Interviewer: The target is the Arm DNA-binding domain-containing protein from Sphingobium: MSLTIIEIKNAKPQASDYRLADSQGLFLHVTPAGGKVWRYRYRVGPREKTLTLGKYPELGLVAAREAHYEARKLVLEGKDPALEKQMICPHRVARLVC

The starting nanobody, numbered sequentially along its chain, is: QVQLVESGGGLVQAGGSLRLSCAVSGRTFSTYGMGWFRQAPGKEREFVATIGGVYGVPLYADSVKGRFTISRDTAKNMVFLQMNSLKIEDTALYYCAVRELGLFFYYSSADAYAYWGQGTQVTVSS

Predicted complex (target, then binder):
């Protein structure tokens, strides 16, 4: 089931967290406070993990799908996209170590 | 071995246009993000534009938004930067780069890019 822009815009907060699925483990997480966060659920070996891709509306539907595809490609290559994300260093002096 | 070769730079009057090209060889990057960065003398390298590999989602630095257009030809393994309404401030060495997979959120950070070209000079005169 694929999301539409209209569904995302019209998603209203509820009493508890809920999810609007797109495809292949990509979903929009809607919080009771009204936050909308793109997440990717995937498996690494026996573990199930969830990666945060970014917030709506800063990350729109097509941009979220782009980020999702990149993360999913890493998973298919046997890599953990959460570890690749953590290797980005916020300080300039530690670029190659992160 | 991966090589990125930029071309299309040159001298242009303010208000003019240039089209930069980046040819990528040695490996296919059809699903990777590609970007343009620039560095003016005495300044740090700054982000200009990026384009996604699959959906072609473009994102721009605020300073070039509306004037520059990034595009790609995946079949030819090429990336382009159409630069319109050029300003003296756009004078810089322009670099093409390939972004690591999974780092789309960090598209404006040079640290997210693994392969770099040698650059092509763009000089905008008054």
């Amino acid at each position: 089931m694929s999301l539409t822009i209209i569904e995302i815009k019209n998603a209203k907060p509820q009493a508890s967290d809920y999810r609007l699925a797109d495809s292949q483990g990509l979903f929009l997480h809607v919080t009771p406070a009204g936050g909308k966060v793109w997440r990717y659920r995937y498996r690494v070996g026996p573990r199930e993990k969830t990666l945060t891709l970014g917030k709506y509306p800063e990350l729109g539907l097509v941009a979220a799908r782009e980020a999702h595809y990149e993360a999913r490609k890493l998973v298919l290559e046997g890599k953990d996209p959460a570890l690749e994300k953590q290797m980005i260093c916020p300080h300039r002096v530690a670029r190659l170590v992160c | 071995q991966v090589q990125l070769v930029e071309s299309g730079g040159g001298l242009v009057q303010a208000g003019g246009s240039l089209r930069l090209s980046c040819a990528v060889s040695g490996r296919t990057f059809s699903t990777y993000g590609m970007g343009w960065f620039r560095q003016a003398p005495g300044k740090e390298r700054e982000f200009v534009a990026t384009i996604g590999g699959v959906y072609g989602v473009p994102l721009y630095a605020d300073s070039v938004k509306g004037r520059f257009t990034i595009s790609r030809d995946t079949a030819k393994n090429m990336v382009f930067l159409q630069m319109n309404s050029l300003k003296i401030e756009d004078t810089a060495l322009y670099y093409c780069a390939v972004r690591e997979l999974g780092l789309f959120f960090y598209y404006s950070s040079a640290d997210a890019y693994a392969y770099w070209g040698q650059g092509t000079q763009v000089t905008v005169s008054s």

Designer: Every structure and every effect on binding described here is computed rather than measured.

Interviewer: The first trial is Tyr113→Ala, in the binder's CDR3. What happens?

Designer: It comes out behind the starting design, our baseline, in the prediction. Tyr113 has no steady target contact, yet with alanine the binder cannot be placed reliably. The ring may support the loop's shape.

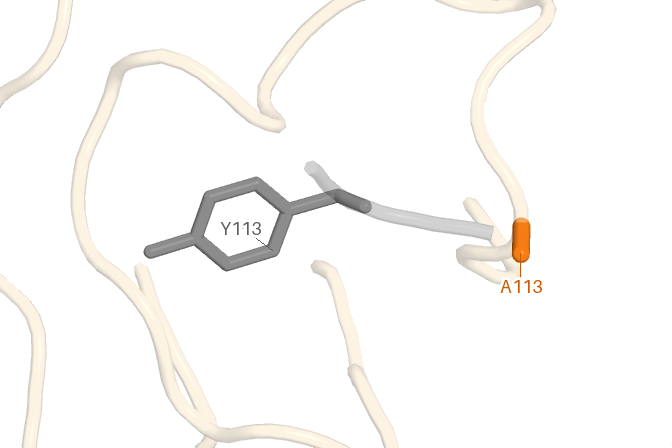
Tyr113→Ala on the baseline pose, with the old side chain gray and the new one orange; target residues, otherwise blue, are too distant to appear. Only one of the repeated predictions is pictured each time, with dashes for its possible hydrogen bonds; the text follows the consensus of the predictions, so the two can differ.

Interviewer: What about Tyr55→Lys + Phe104→Glu + Phe105→Met + Ala112→Glu, across CDR2 and CDR3?

Designer: The prediction puts it behind, with no dependable pose. In the baseline, Tyr55 lies against target Val62, Arg65 and Glu66, and Phe104 against target Leu59, Ala63, Glu66 and Ala67. Charges may suit that partly nonpolar surface poorly, though no replacement is isolated.

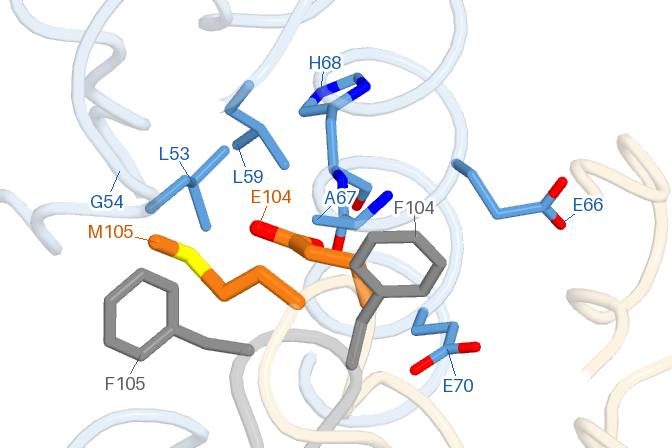
Phe104→Glu + Phe105→Met on the baseline pose, near target Gly54, Leu59, Glu66 and Ala67.

Interviewer: And Gly52→Thr + Gly56→Arg + Gly102→Arg + Phe105→Ser, in the same loops?

Designer: It comes out behind, and its placement is uncertain. The backbones of Gly56 and Gly102 originally hydrogen-bond to target Glu66 and Glu70 respectively, while Phe105 covers target Gly54. Crowding these turns or losing the ring could be responsible.

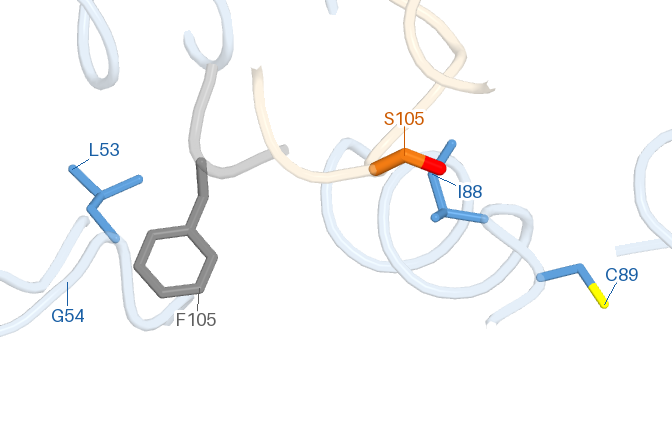
Phe105→Ser on the baseline pose, near target Leu53, Gly54 and Ile88.

Interviewer: How does Tyr55→Phe + Gly102→Asn fare?

Designer: This pair falls behind in the prediction. Binder position 55 loses only a hydroxyl and position 102 gains a polar side chain, but without a reliable pose, contacts cannot tell us which matters.

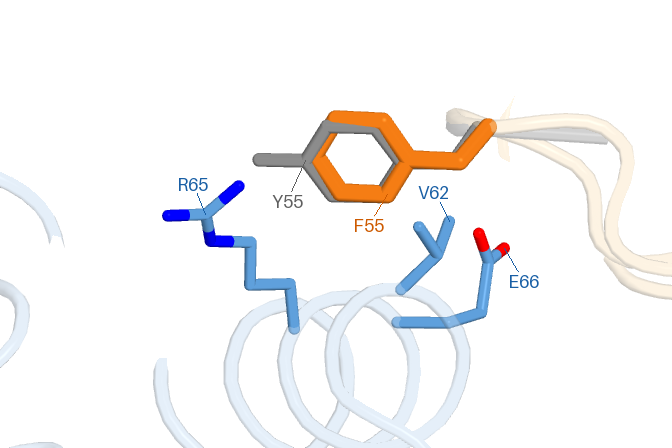
Tyr55→Phe beside target Val62, Arg65 and Glu66.

Interviewer: What of Tyr55→Leu + Gly102→Tyr + Leu103→Met + Ala112→Ser?

Designer: It comes out about level, so the baseline stays. In a shifted pose, Leu55 keeps target Arg65 and Glu66 but loses Val62. Tyr102 trades the backbone bond to target Glu70 for packing against Leu74, Glu84 and Ile88. Glycine is therefore not indispensable at binder position 102.

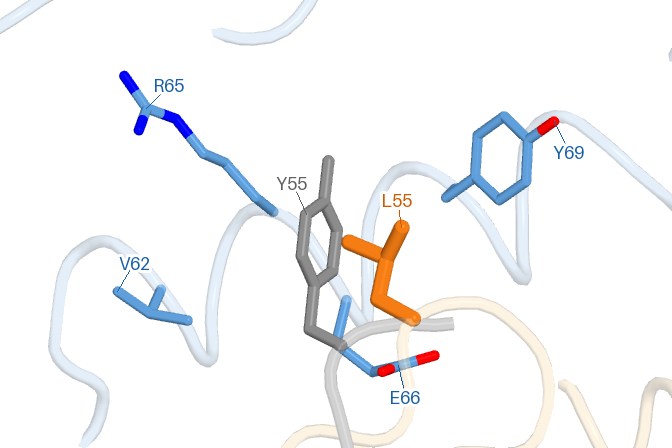
Tyr55→Leu with target Val62, Arg65, Glu66 and Tyr69.

Interviewer: Next is Tyr32→Asn + Gly53→Ala + Leu101→Pro + Ala110→Pro, spanning all three CDRs.

Designer: The prediction is essentially unchanged. Pro101 gives up most of leucine's contact with target Glu70, Lys73 and Leu74. Ala53 keeps its backbone bond to target Glu66, and binder Val57 adds one, perhaps compensating. The other replaced positions make no lasting contact.

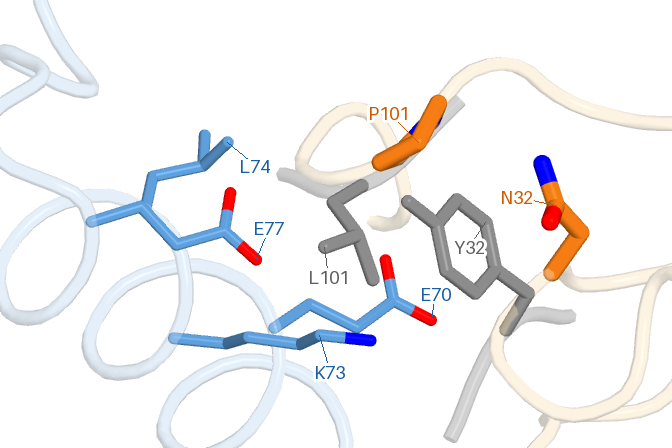
Leu101→Pro + Tyr32→Asn with target Glu70, Lys73 and Leu74.

Interviewer: What does Tyr113→Leu do?

Designer: It comes out behind, with no trustworthy pose. Neither leucine nor alanine substitutes for this tyrosine, suggesting that its role within the binder takes more than a nonpolar side chain.

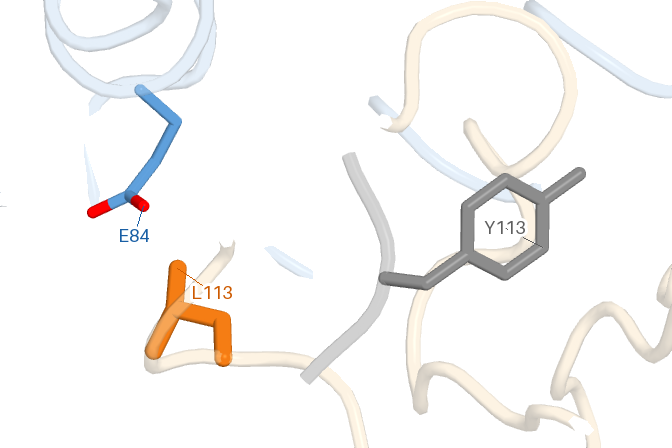
Tyr113→Leu on the baseline pose, with target Glu84.

Interviewer: And next door, Ala112→Val?

Designer: That finishes level in the prediction and is not kept. Valine rests against target Ile88, which alanine only grazes, but the added nonpolar contact brings no evident benefit.

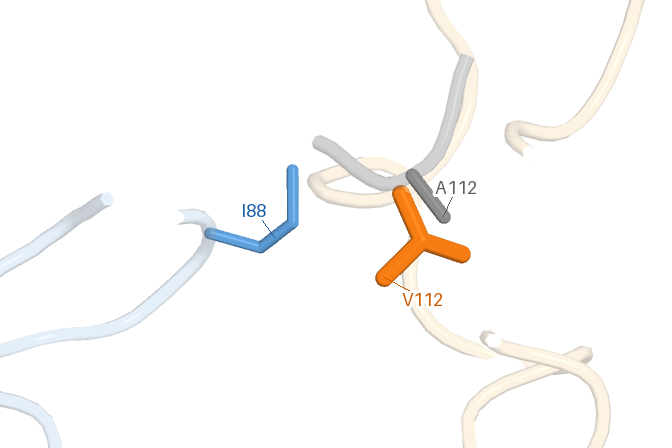
Ala112→Val beside target Ile88.

Interviewer: How about Phe104→Tyr, in CDR3?

Designer: It comes out ahead in the prediction and becomes the baseline. The ring still meets target Leu59, Glu66 and Ala67, loses Ala63, and gains a hydrogen bond to Glu66. Tyrosine plausibly suits a spot where a nonpolar patch borders a carboxylate.

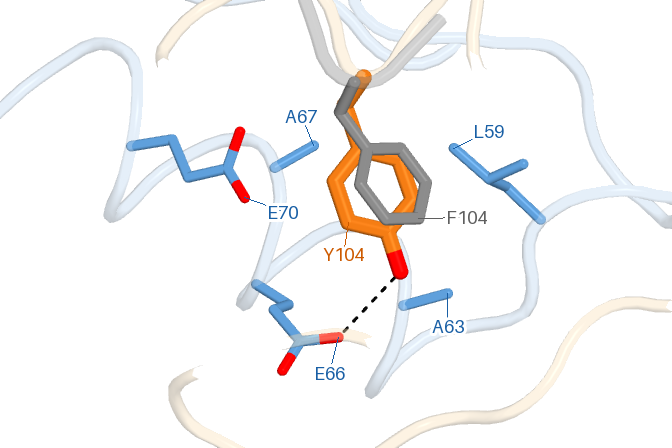
Phe104→Tyr among target Leu59, Ala63, Glu66 and Ala67.

Interviewer: What follows from Ala114→Ile, near the end of CDR3?

Designer: The variant lands behind the new baseline. Neither side chain steadily touches the target in the model, so the contacts leave this unexplained.

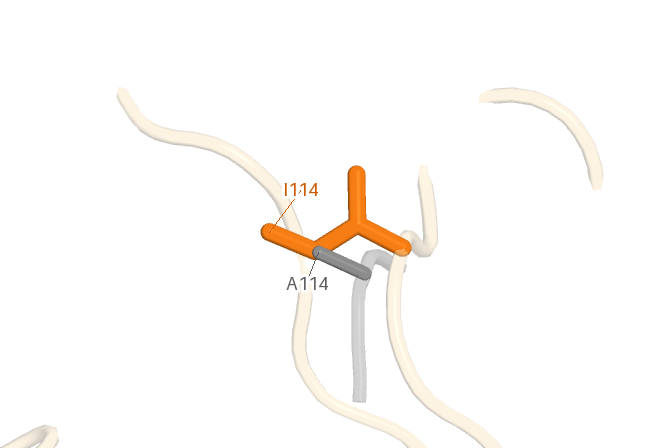
Ala114→Ile, with no target residue near enough to draw.

Interviewer: And Asp111→Tyr + Ala112→Gly, just before it?

Designer: It comes out behind. Asp111 sits against target Ile88, whereas tyrosine only brushes Ile88 and Val97. The lost packing may matter, or glycine may loosen the loop.

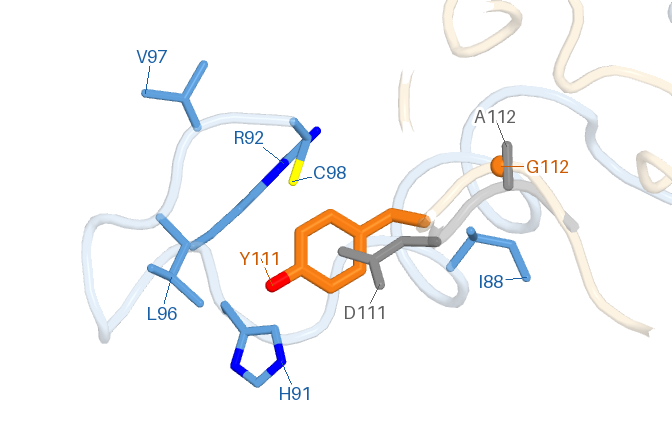
Asp111→Tyr + Ala112→Gly near target Ile88 and Val97.

Interviewer: Glu100→Arg reverses a CDR3 charge. What is predicted?

Designer: A level result, leaving the baseline in place. Both side chains only skim target Glu70, and arginine also skims Ile88. The charge is probably too loosely engaged to count.

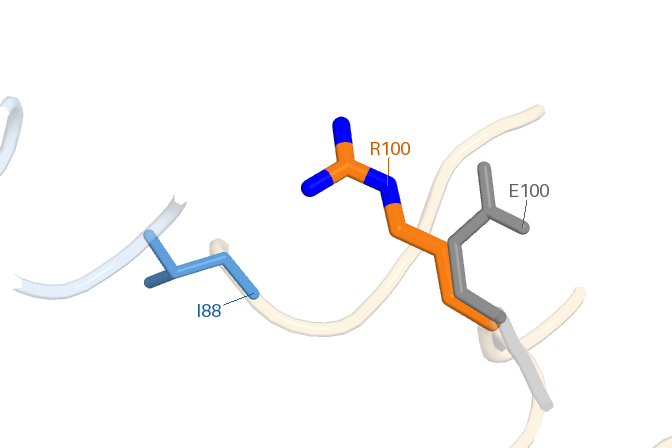
Glu100→Arg near target Ile88.

Interviewer: What about Gly53→Ala + Glu100→Lys + Tyr104→Phe + Ser108→Tyr?

Designer: That comes out behind in the prediction. Phe104 loses the hydrogen bond to target Glu66, and binder Thr31 leaves target Tyr69, while the other replaced positions keep similar contacts. The reversion is a likely contributor, given tyrosine's earlier advantage alone.

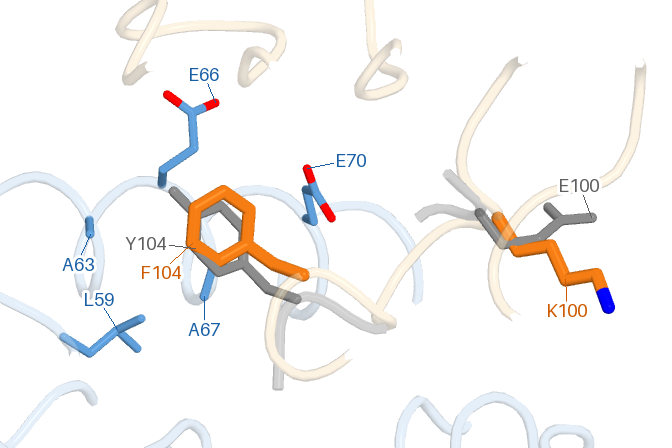
Tyr104→Phe + Glu100→Lys with target Ala63, Glu66, Ala67 and Glu70.

Interviewer: How does Tyr106→Arg, in CDR3, compare?

Designer: It comes out even and is not adopted. Tyrosine lies against target Lys85 and Cys98, whereas arginine brings a like charge near Lys85. The pose shifts, adding backbone bonds to target Glu70 but removing binder Thr31's contacts. Gains and losses may cancel.

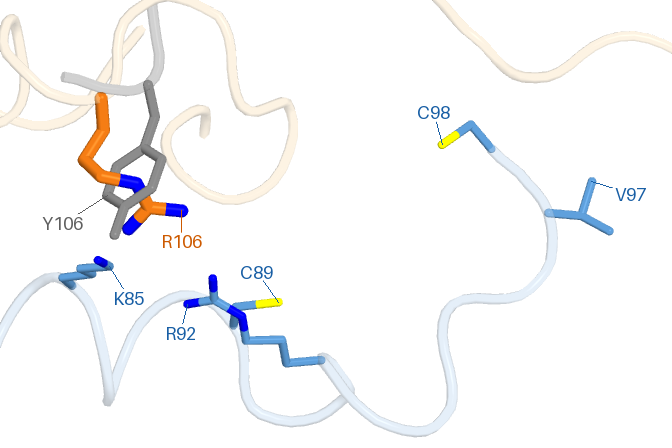
Tyr106→Arg near target Lys85, Arg92 and Cys98.

Interviewer: And Val54→His + Arg99→Tyr, in CDR2 and CDR3?

Designer: The prediction puts this pair ahead, and both carry forward. His54 keeps valine's backbone bond to target Glu66 and its contact with Tyr69. Tyr99 replaces a salt bridge to target Glu70 with a hydrogen bond and packing. As the pose shifts, binder Gly53, Tyr55 and Phe105 gain target Glu70, Tyr69 and Leu51 respectively, while binder Thr31 disengages. The overall fit may be better, but neither replacement earns sole credit.

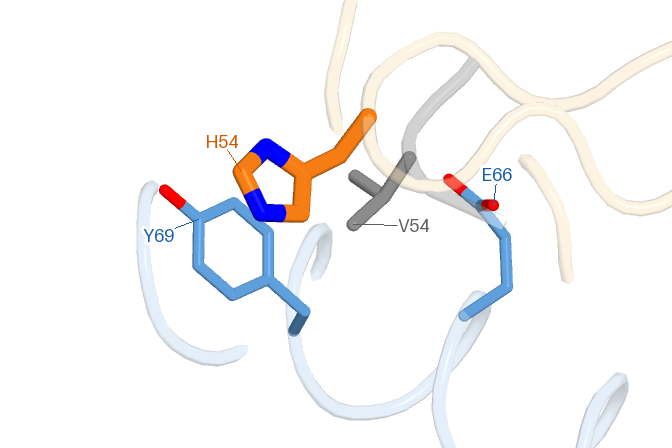
Val54→His beside target Glu66 and Tyr69.

Interviewer: What happens with Val57→Gly + Tyr104→Gln?

Designer: It comes out far behind, with no credible pose. In the baseline, Val57 covers target Val62, Ala63 and Glu66, and Tyr104 covers target Ala63, Glu66 and Ala67. Replacing both probably strips away much of the nonpolar contact with that helix.

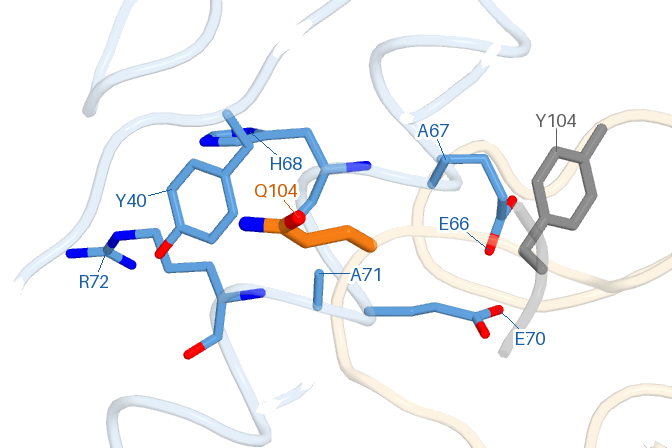
Tyr104→Gln on the baseline pose, near target Glu66, Ala67 and Glu70.

Interviewer: What does Tyr106→Arg do on the current baseline?

Designer: Here it comes out ahead in the prediction and is kept. Tyrosine's packing against target Lys85 and Ile88 gives way to glancing contact with Glu84 and Lys85, the pose moves, and binder Leu103 loses target Glu84. These contacts do not explain the gain, but the replacement's effect evidently depends on its surroundings.

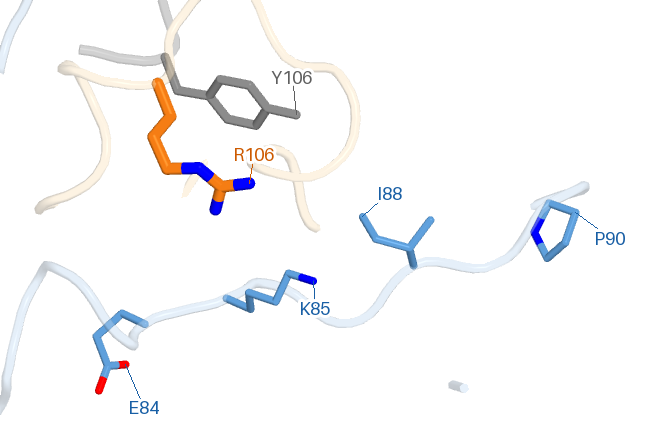
Tyr106→Arg with target Glu84, Lys85 and Ile88.

Interviewer: And Glu100→Arg + Leu101→Pro + Ser108→Lys + Ala114→Ile, all in CDR3?

Designer: Together they come out ahead and form the new baseline. Lys108 makes a salt bridge to target Glu58, where serine had no steady contact. Ile114 keeps target Gln86, while Arg100 and Pro101 touch the target more lightly than their predecessors. Binder Leu103 regains target Glu84, and the backbone bonds from binder Gly102 and Tyr104 to target Glu70 disappear. The salt bridge is a plausible contributor, though it is not isolated.

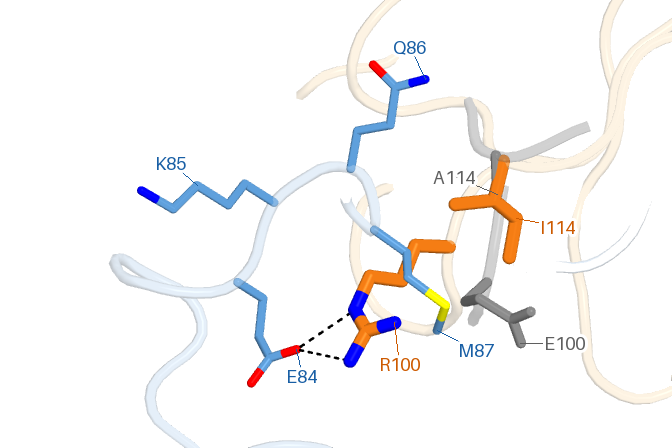
Glu100→Arg + Ala114→Ile near target Glu84, Lys85, Gln86 and Met87.

Interviewer: How does Tyr55→Gln + Phe105→Ala fare?

Designer: It falls far behind in the prediction. Gln55 keeps its backbone bond but loses the ring's packing against target Arg65, Glu66 and Tyr69. Ala105 retains target Leu53 but not Leu51. The pose shifts, and binder Gly56 and Val57 lose their bonds to target Glu66, although those from CDR3's backbone to Glu70 return. Bulk at one or both positions seems to hold the binder in place.

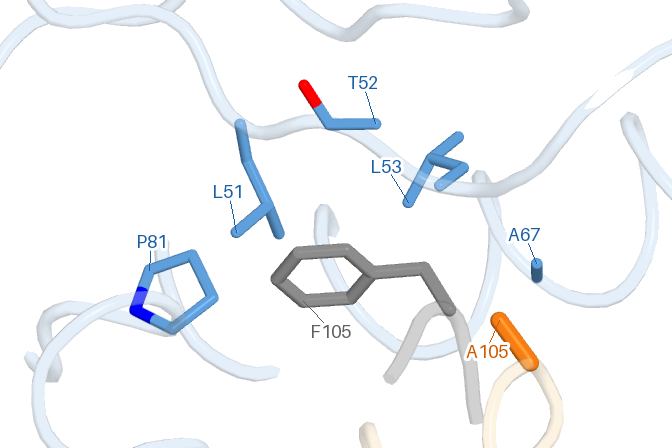
Phe105→Ala with target Leu51, Leu53 and Ala67.

Interviewer: Which design is best overall?

Designer: The one carrying Val54→His + Arg99→Tyr + Glu100→Arg + Leu101→Pro + Phe104→Tyr + Tyr106→Arg + Ser108→Lys + Ala114→Ile. It comes out far ahead of the start in the prediction, with a confidently modelled interface: QVQLVESGGGLVQAGGSLRLSCAVSGRTFSTYGMGWFRQAPGKEREFVATIGGHYGVPLYADSVKGRFTISRDTAKNMVFLQMNSLKIEDTALYYCAVYRPGLYFRYKSADAYIYWGQGTQVTVSS

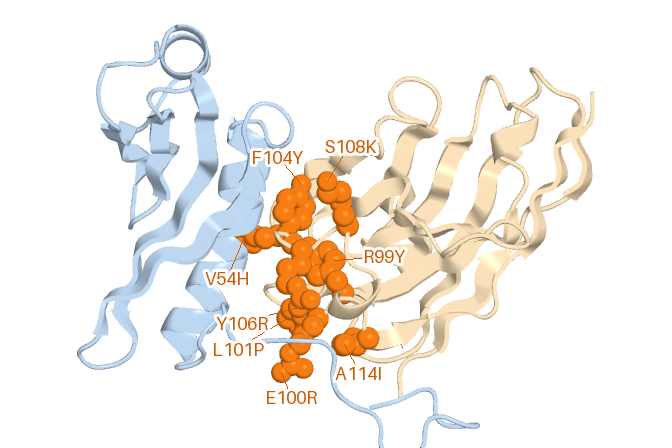
The final complex, with the target pale blue, the binder pale orange and side chains differing from the start as orange spheres.

Interviewer: So what does this target want from a binder?

Designer: The predictions favor a close fit to the target helix bearing Glu66 and Glu70. The backbone of binder residues 53 to 57 hydrogen-bonds to target Glu66, while binder Gly53 and Tyr99 engage target Glu70. Around these bonds, aromatic or nonpolar side chains are favored: Tyr55, Val57 and Tyr104 on the helix, and Phe105 on target Leu51 and Leu53. Tyrosine is preferred to phenylalanine at binder position 104, although its hydrogen bond is absent from the final model. At the edge, the best design has Arg106 and pairs Lys108 with target Glu58.

The predictions disfavor replacing binder Tyr113 with alanine or leucine, and combinations that put small, charged or strongly polar side chains at the main packing positions. Effects at binder position 106, and perhaps 100 and 114, depend on context, so those choices need judging in the design at hand.